# Side-chain swaps in an antibody Fv against a DUF2442 domain-containing protein

The target is a DUF2442 domain-containing protein: MYLAIMNVKPLIDYQLLLTFENGEKRIFDMKPYLDKGIFKELKDEKKFKSVRVSFDSIEWCNQADIDPEVLYEKSVKYSLQ

The starting Fv, with heavy (HC) and light (LC) chains each numbered sequentially: VH: QVQLQESGPGLVKPSETLSLTCTVSGFSGSILIIHWVRQAPGKGLEWLGVINRNGQKKYNTPFTSRLTISVDTSKNQFSLKLSSVTAADTAVYYCARAITRILYHWGQGTLVTVSS VL: EIVLTQSPDFQSVTPKEKVTITCRASQSIVSSLHWYQQKPDQSPKLLIKHASTLMSGIPSRFSGSGSGTDFTLTINSLEAEDAATYYCQQTVIRPRTFGQGTKLEIK

Folding the sequences together gives this model.
Amino acid sequence: MYLAIMNVKPLIDYQLLLTFENGEKRIFDMKPYLDKGIFKELKDEKKFKSVRVSFDSIEWCNQADIDPEVLYEKSVKYSLQ
Amino acid sequence: QVQLQESGPGLVKPSETLSLTCTVSGFSGSILIIHWVRQAPGKGLEWLGVINRNGQKKYNTPFTSRLTISVDTSKNQFSLKLSSVTAADTAVYYCARAITRILYHWGQGTLVTVSS
Amino acid sequence: EIVLTQSPDFQSVTPKEKVTITCRASQSIVSSLHWYQQKPDQSPKLLIKHASTLMSGIPSRFSGSGSGTDFTLTINSLEAEDAATYYCQQTVIRPRTFGQGTKLEIK
Repeated sequence: MYLAIMNVKPLIDYQLLLTFENGEKRIFDMKPYLDKGIFKELKDEKKFKSVRVSFDSIEWCNQADIDPEVLYEKSVKYSLQ
Repeated sequence: QVQLQESGPGLVKPSETLSLTCTVSGFSGSILIIHWVRQAPGKGLEWLGVINRNGQKKYNTPFTSRLTISVDTSKNQFSLKLSSVTAADTAVYYCARAITRILYHWGQGTLVTVSS
Repeated sequence: EIVLTQSPDFQSVTPKEKVTITCRASQSIVSSLHWYQQKPDQSPKLLIKHASTLMSGIPSRFSGSGSGTDFTLTINSLEAEDAATYYCQQTVIRPRTFGQGTKLEIK
């Protein structure tokens, strides 16, 4: 399902809080990506925390980005406790 | 359905500015992202840059000093200007609508020849 | 910048043959690899997204596979209309880069 990203907040343990264009908030876990290609650099917390919204998705300071469909499909619903 | 059409002059003299327009029709969504790609005769595809309807843009690094991409949201028109052209800028120029950075819808392309 | 190297550059093939085109990335792009078909004098057309997802309206004889650095486009039982140049594209990082192309000609 394609939904654009409206907001991203880096959390502890390499997680991201995402807000999608339909207002949904979801948690995306970056850990499965941290041993793959350009995403290895994001083990550095400064680089991980550089994430920002870019066009319809997110991007880090090393210019890596992730497809919004992947962000939606591989995330879980956020529950404020 | 979404249709894109490039237009502009087919011939540009060296050192002048190449100017193209991409007109988007059949689109009703809130998010519109347009990439510009060119293809020199007999060569492969070269990514030039991207712009959205809000005017956010990124250029491929070699073009940052010569390339300007812009949008007129009232007409759903996107423009490309490339200054100081040489024969190396002769190519078919495409605009393409992106979803998730993937180029789903391409215009027909317009050939621009740079020649004295 | 991520370099995509396609193989072969050119292939002359007979209808109904199986054709395999490869794309190799200079570093892992996970599955952010997409295939385009460009017929003579036409604009490119998206065939396959995310390495293996066939776009709507594309014949089932086309398939894609791979992840990481090595990717394959396969055409089972080639048809004459498949004469075209095929490009792979990565979208994990800017600039978005394309392979140099693989031209298929039909005998």

All structures and binding outcomes here are computed predictions, and none comes from an experiment.

## Glutamate in place of HC Thr100

HC Thr100, in CDR-H3, rests against target Tyr2, Asp67 and Pro68, and its backbone hydrogen-bonds to Asp56. Swapping in glutamate is predicted to be damaging, so the starting Fv remains the working design. Of those contacts only Tyr2 survives, and the new carboxylate lies near target Asp67 and Glu69, which probably repel it.

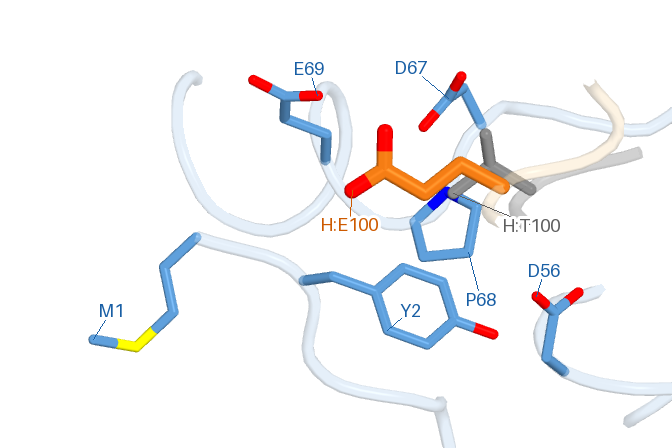
Glutamate (new side chain, orange) in place of HC Thr100 (old, gray), with target Tyr2, Asp67 and Glu69 (blue). The close-ups each come from a single predicted structure, whose polar contacts are dashed; some don't hold up in repeat predictions, and the text doesn't count them.

## Leucine in place of HC Ile31

In CDR-H1, HC Ile31 only grazes target Tyr2, Ala4 and Glu21. Leucine is predicted to be tolerated, without gain, and is not kept. It stays equally peripheral, so the altered branching probably matters little.

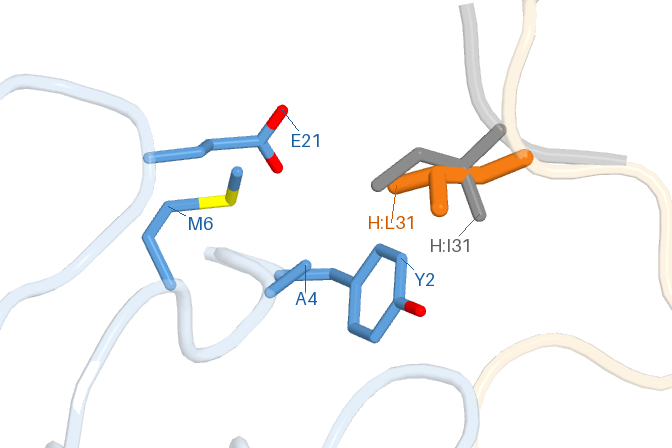
Leucine in place of HC Ile31, with target Tyr2, Ala4 and Glu21.

## Glutamine in place of LC Ser28

LC Ser28, in CDR-L1, lies just within reach of target Lys36, Gly37 and Ile38. The glutamine variant is a comparable predicted binder, and serine stays. The longer side chain settles against target Lys36, apparently to little effect.

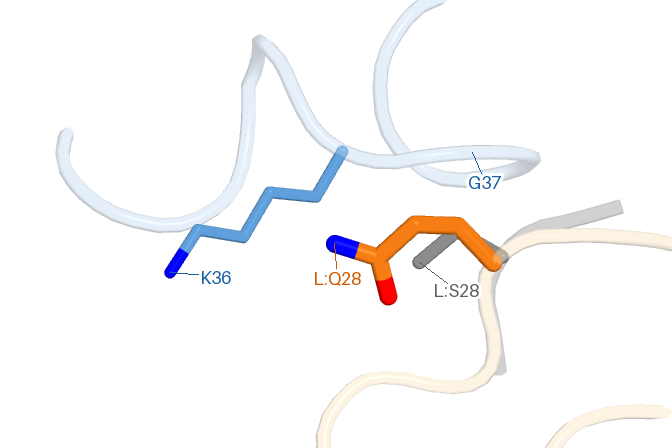
Glutamine in place of LC Ser28, with target Lys36 and Gly37.

## Isoleucine in place of HC Lys57

HC Lys57, in CDR-H2, has only marginal contact with target Phe55. With isoleucine, the Fv is expected to bind about as well, and the working design is unchanged. Isoleucine also merely brushes the ring, so its hydrophobic surface seems to go unused.

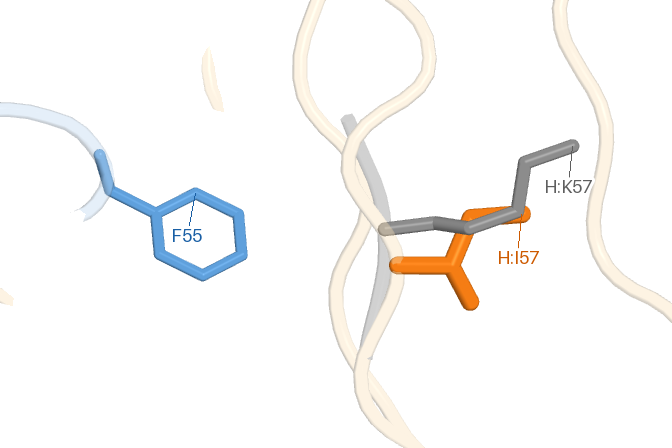
Isoleucine in place of HC Lys57, with target Phe55.

## Asparagine in place of LC Arg94

LC Arg94, in CDR-L3, forms a salt bridge with target Glu59. The swap to asparagine is predicted to be neutral and is not adopted. Asparagine only skims target Gln63, and HC Thr100 loses its packing against target Asp67. However, HC Lys58 takes over the bridge to Glu59, which may compensate.

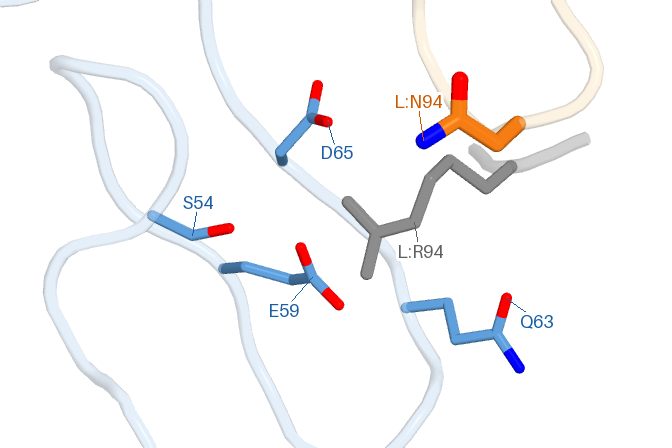
Asparagine in place of LC Arg94, with target Glu59 and Gln63.

## Alanine in place of LC Ile93

LC Ile93, also in CDR-L3, sits against target Ile38 and Gln63. The alanine variant is a better predicted binder and becomes the working design. Alanine itself makes little contact, but neighbouring LC Arg94 gains a backbone-to-backbone hydrogen bond with target Gln63. Removing bulk may let the loop's main chain fit more closely.

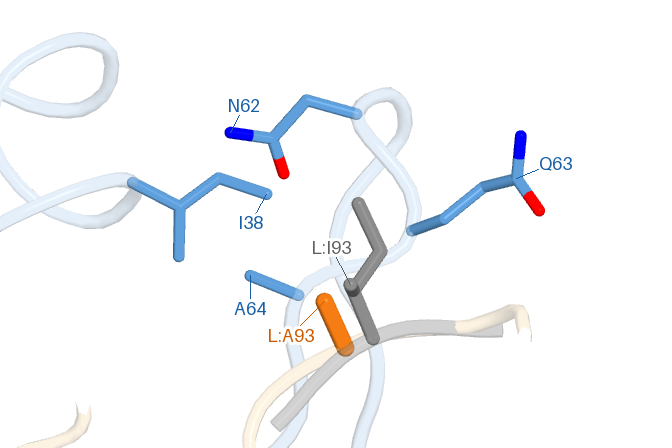
Alanine in place of LC Ile93, with target Ile38, Gln63 and Ala64.

## Tyrosine in place of LC Gln27

In CDR-L1, LC Gln27 contacts target Gly37 and hydrogen-bonds to the backbone of Ile38. With tyrosine, the Fv is expected to be a weaker binder, so glutamine stays. The ring lies against both residues but loses the hydrogen bond, which packing apparently cannot replace.

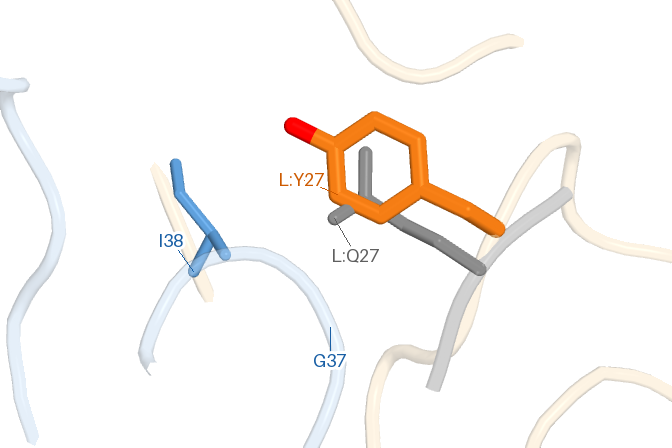
Tyrosine in place of LC Gln27, with target Gly37 and Ile38.

## Threonine in place of LC Arg96

LC Arg96, in CDR-L3, makes a salt bridge to target Asp65. This trial yields a poorer predicted binder, which is set aside. Threonine, short and uncharged, keeps no lasting contact with the target, and HC Ser100's position, still threonine here, loses its backbone hydrogen bond to target Asp56. The missing charge pair is the likeliest cause.

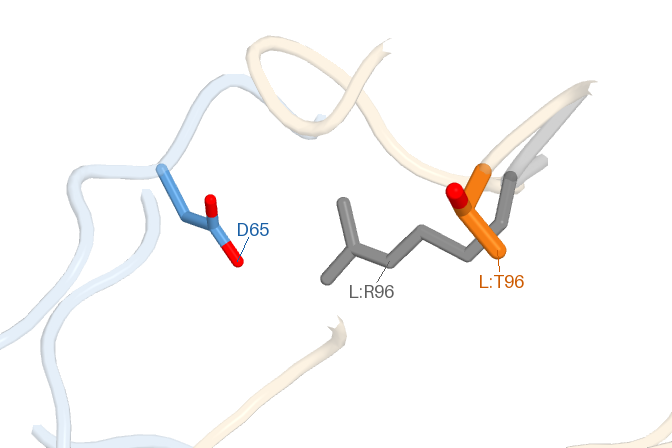
Threonine in place of LC Arg96, with target Asp65.

## Tyrosine in place of LC Ser28

In the working design, LC Ser28 now rests against target Lys36. Tyrosine is predicted to be damaging and is dropped. It keeps that contact, but LC Val30 loses its own with Lys36, suggesting that the rigid ring crowds a spot where flexible glutamine could fit.

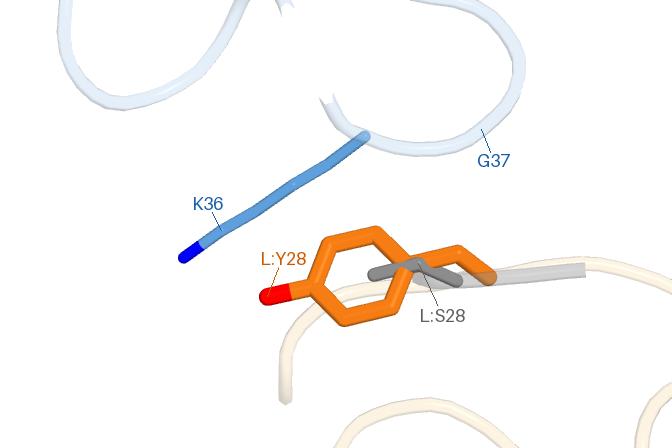
Tyrosine in place of LC Ser28, with target Lys36 and Gly37.

## Glycine in place of LC Ser28

This trial removes the serine side chain beside target Lys36. A weaker binder is expected, and serine again stays. Glycine only grazes target Gly37 and Ile38, and the hydrogen bonds from LC Gln27 to target Ile38 and from LC Arg94 to target Gln63 disappear. Added flexibility may unsettle both light-chain loops.

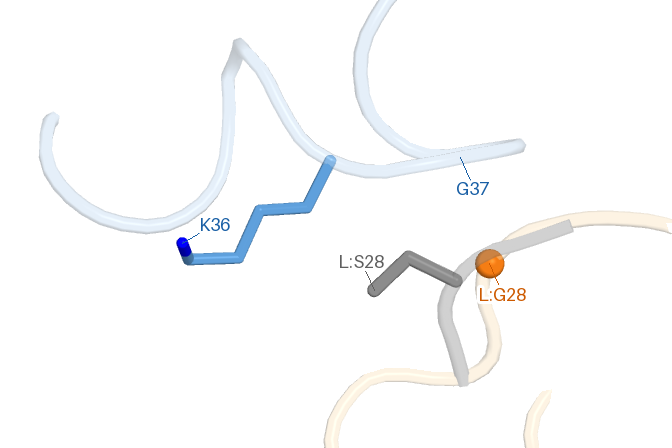
Glycine in place of LC Ser28, with target Lys36 and Gly37.

## Serine in place of HC Thr100

This swap takes a methyl group from HC Thr100, which contacts target Tyr2, Asp67 and Pro68 and bonds through its backbone to Asp56. The variant is expected to be a much stronger binder and becomes the working design.

Serine keeps the Tyr2, Pro68 and Asp56 contacts and hydrogen-bonds to target Asp67 and to both the side chain and backbone of Glu69. Beside it, HC Arg101 gains packing against target Ser57 and a hydrogen bond to the Ile58 backbone. Without the methyl, the hydroxyl probably sits better among the acidic groups that disfavor glutamate.

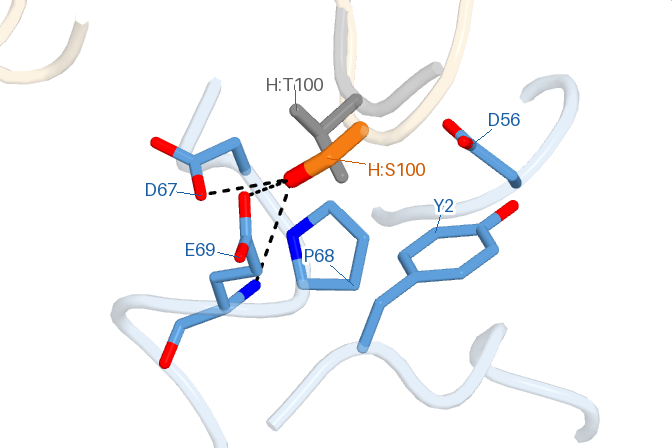
Serine in place of HC Thr100, with target Tyr2, Asp56, Asp67 and Glu69.

## Arginine in place of HC Asn52

HC Asn52, in CDR-H2, lies against target Phe55. Arginine gives a poorer predicted binder and is not kept. It retains that contact and, like HC Gln56, gains a hydrogen bond to the Phe55 backbone, while LC Arg94 gains a salt bridge to target Asp65. However, HC Ser100 loses a hydrogen bond to target Glu69, and HC Arg101 loses contacts with target Ser54 and Ser57. Disturbing CDR-H3 may outweigh the gains.

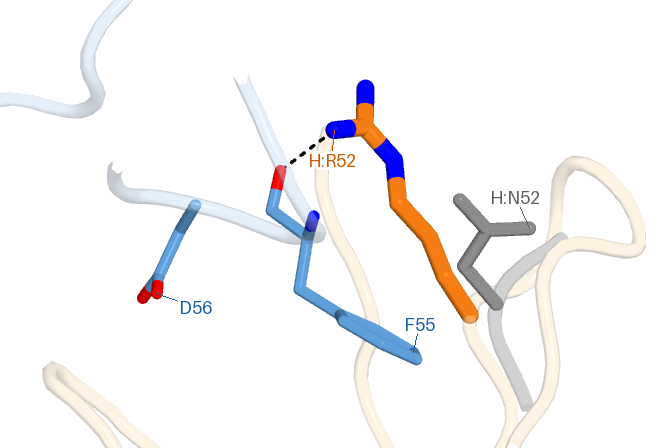
Arginine in place of HC Asn52, with target Phe55 and Asp56.

## Tryptophan in place of LC Arg94

LC Arg94 pairs with target Glu59 and meets Gln63 through packing and a backbone hydrogen bond. Tryptophan is predicted to be advantageous and joins the working design. It keeps the backbone bond and spreads across target Phe55, Glu59, Gln63 and Asp65, while HC Lys58 takes up the Glu59 salt bridge. Asparagine prompts the same handover without benefit, so the indole's broad packing is the likely source of the gain.

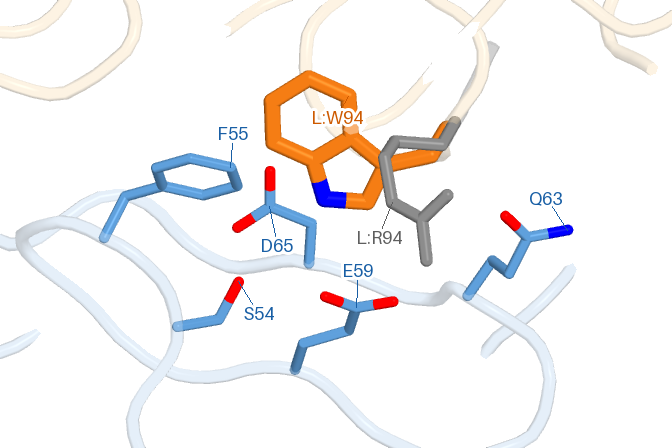
Tryptophan in place of LC Arg94, with target Phe55, Glu59, Gln63 and Asp65.

## Histidine in place of LC Trp94

This trial puts another aromatic ring where LC Trp94 covers target Phe55, Glu59, Gln63 and Asp65. The result is a far poorer predicted binder, so tryptophan stays. Histidine holds only the Gln63 contacts, and HC Arg101 loses its packing against target Ser57. The smaller ring probably cannot span the patch, and new hydrogen bonds from HC Gln56 and HC Lys58 to the target do not appear to compensate.

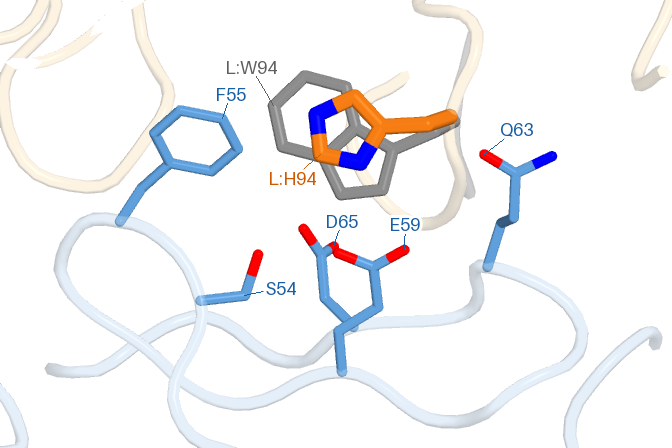
Histidine in place of LC Trp94, with target Phe55, Glu59, Gln63 and Asp65.

## Methionine in place of HC Asn52

Here a nonpolar side chain replaces the amide of HC Asn52 beside target Phe55. The swap is predicted to be tolerated, with no advantage, and asparagine stays. Methionine also leans on the ring, and HC Gln56 gains a hydrogen bond to the Phe55 backbone. Either uncharged residue seems to supply this packing without disturbing CDR-H3.

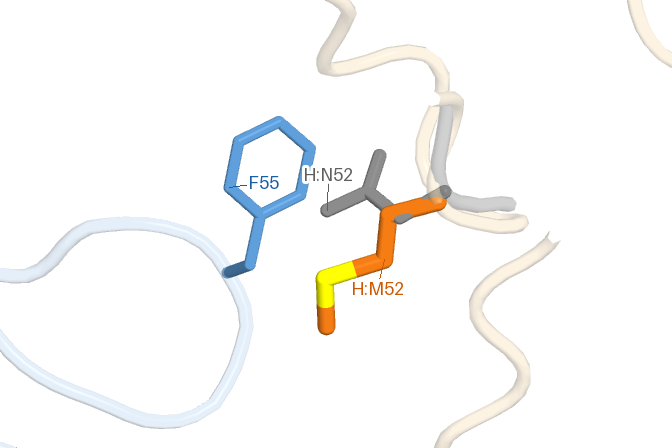
Methionine in place of HC Asn52, with target Phe55.

## LC Ala93, HC Ser100 and LC Trp94 together

The best design carries these three swaps, has a confidently modelled interface and is expected to be a much stronger binder than the starting Fv: VH: QVQLQESGPGLVKPSETLSLTCTVSGFSGSILIIHWVRQAPGKGLEWLGVINRNGQKKYNTPFTSRLTISVDTSKNQFSLKLSSVTAADTAVYYCARAISRILYHWGQGTLVTVSS VL: EIVLTQSPDFQSVTPKEKVTITCRASQSIVSSLHWYQQKPDQSPKLLIKHASTLMSGIPSRFSGSGSGTDFTLTINSLEAEDAATYYCQQTVAWPRTFGQGTKLEIK

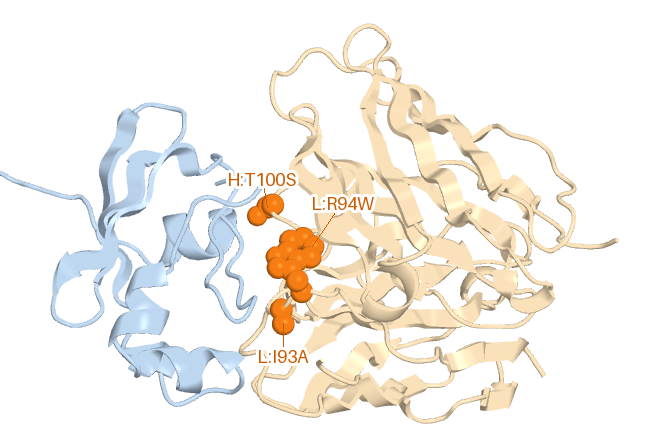
The final complex, target pale blue and Fv pale orange, with LC Ala93, LC Trp94 and HC Ser100 as orange spheres.

The predictions favor an interface centered on CDR-H3 and CDR-L3, facing the target's acidic surface. A small hydroxyl side chain at HC 100 suits target Asp67 and Glu69, and LC Arg96 supplies positive charge to target Asp65. A small residue is preferred at LC 93, beside a broad aromatic at LC 94. HC Arg101 and LC Lys49 add salt bridges, though no trial varies them. Around this core, the models favor glutamine at LC 27 to bond with the target backbone, serine or perhaps glutamine at LC 28, and an uncharged side chain at HC 52 against target Phe55.

They disfavor negative charge at HC 100, loss of the LC 96 salt bridge, histidine in place of LC Trp94, arginine at HC 52, tyrosine at LC 27 or 28, and glycine at LC 28.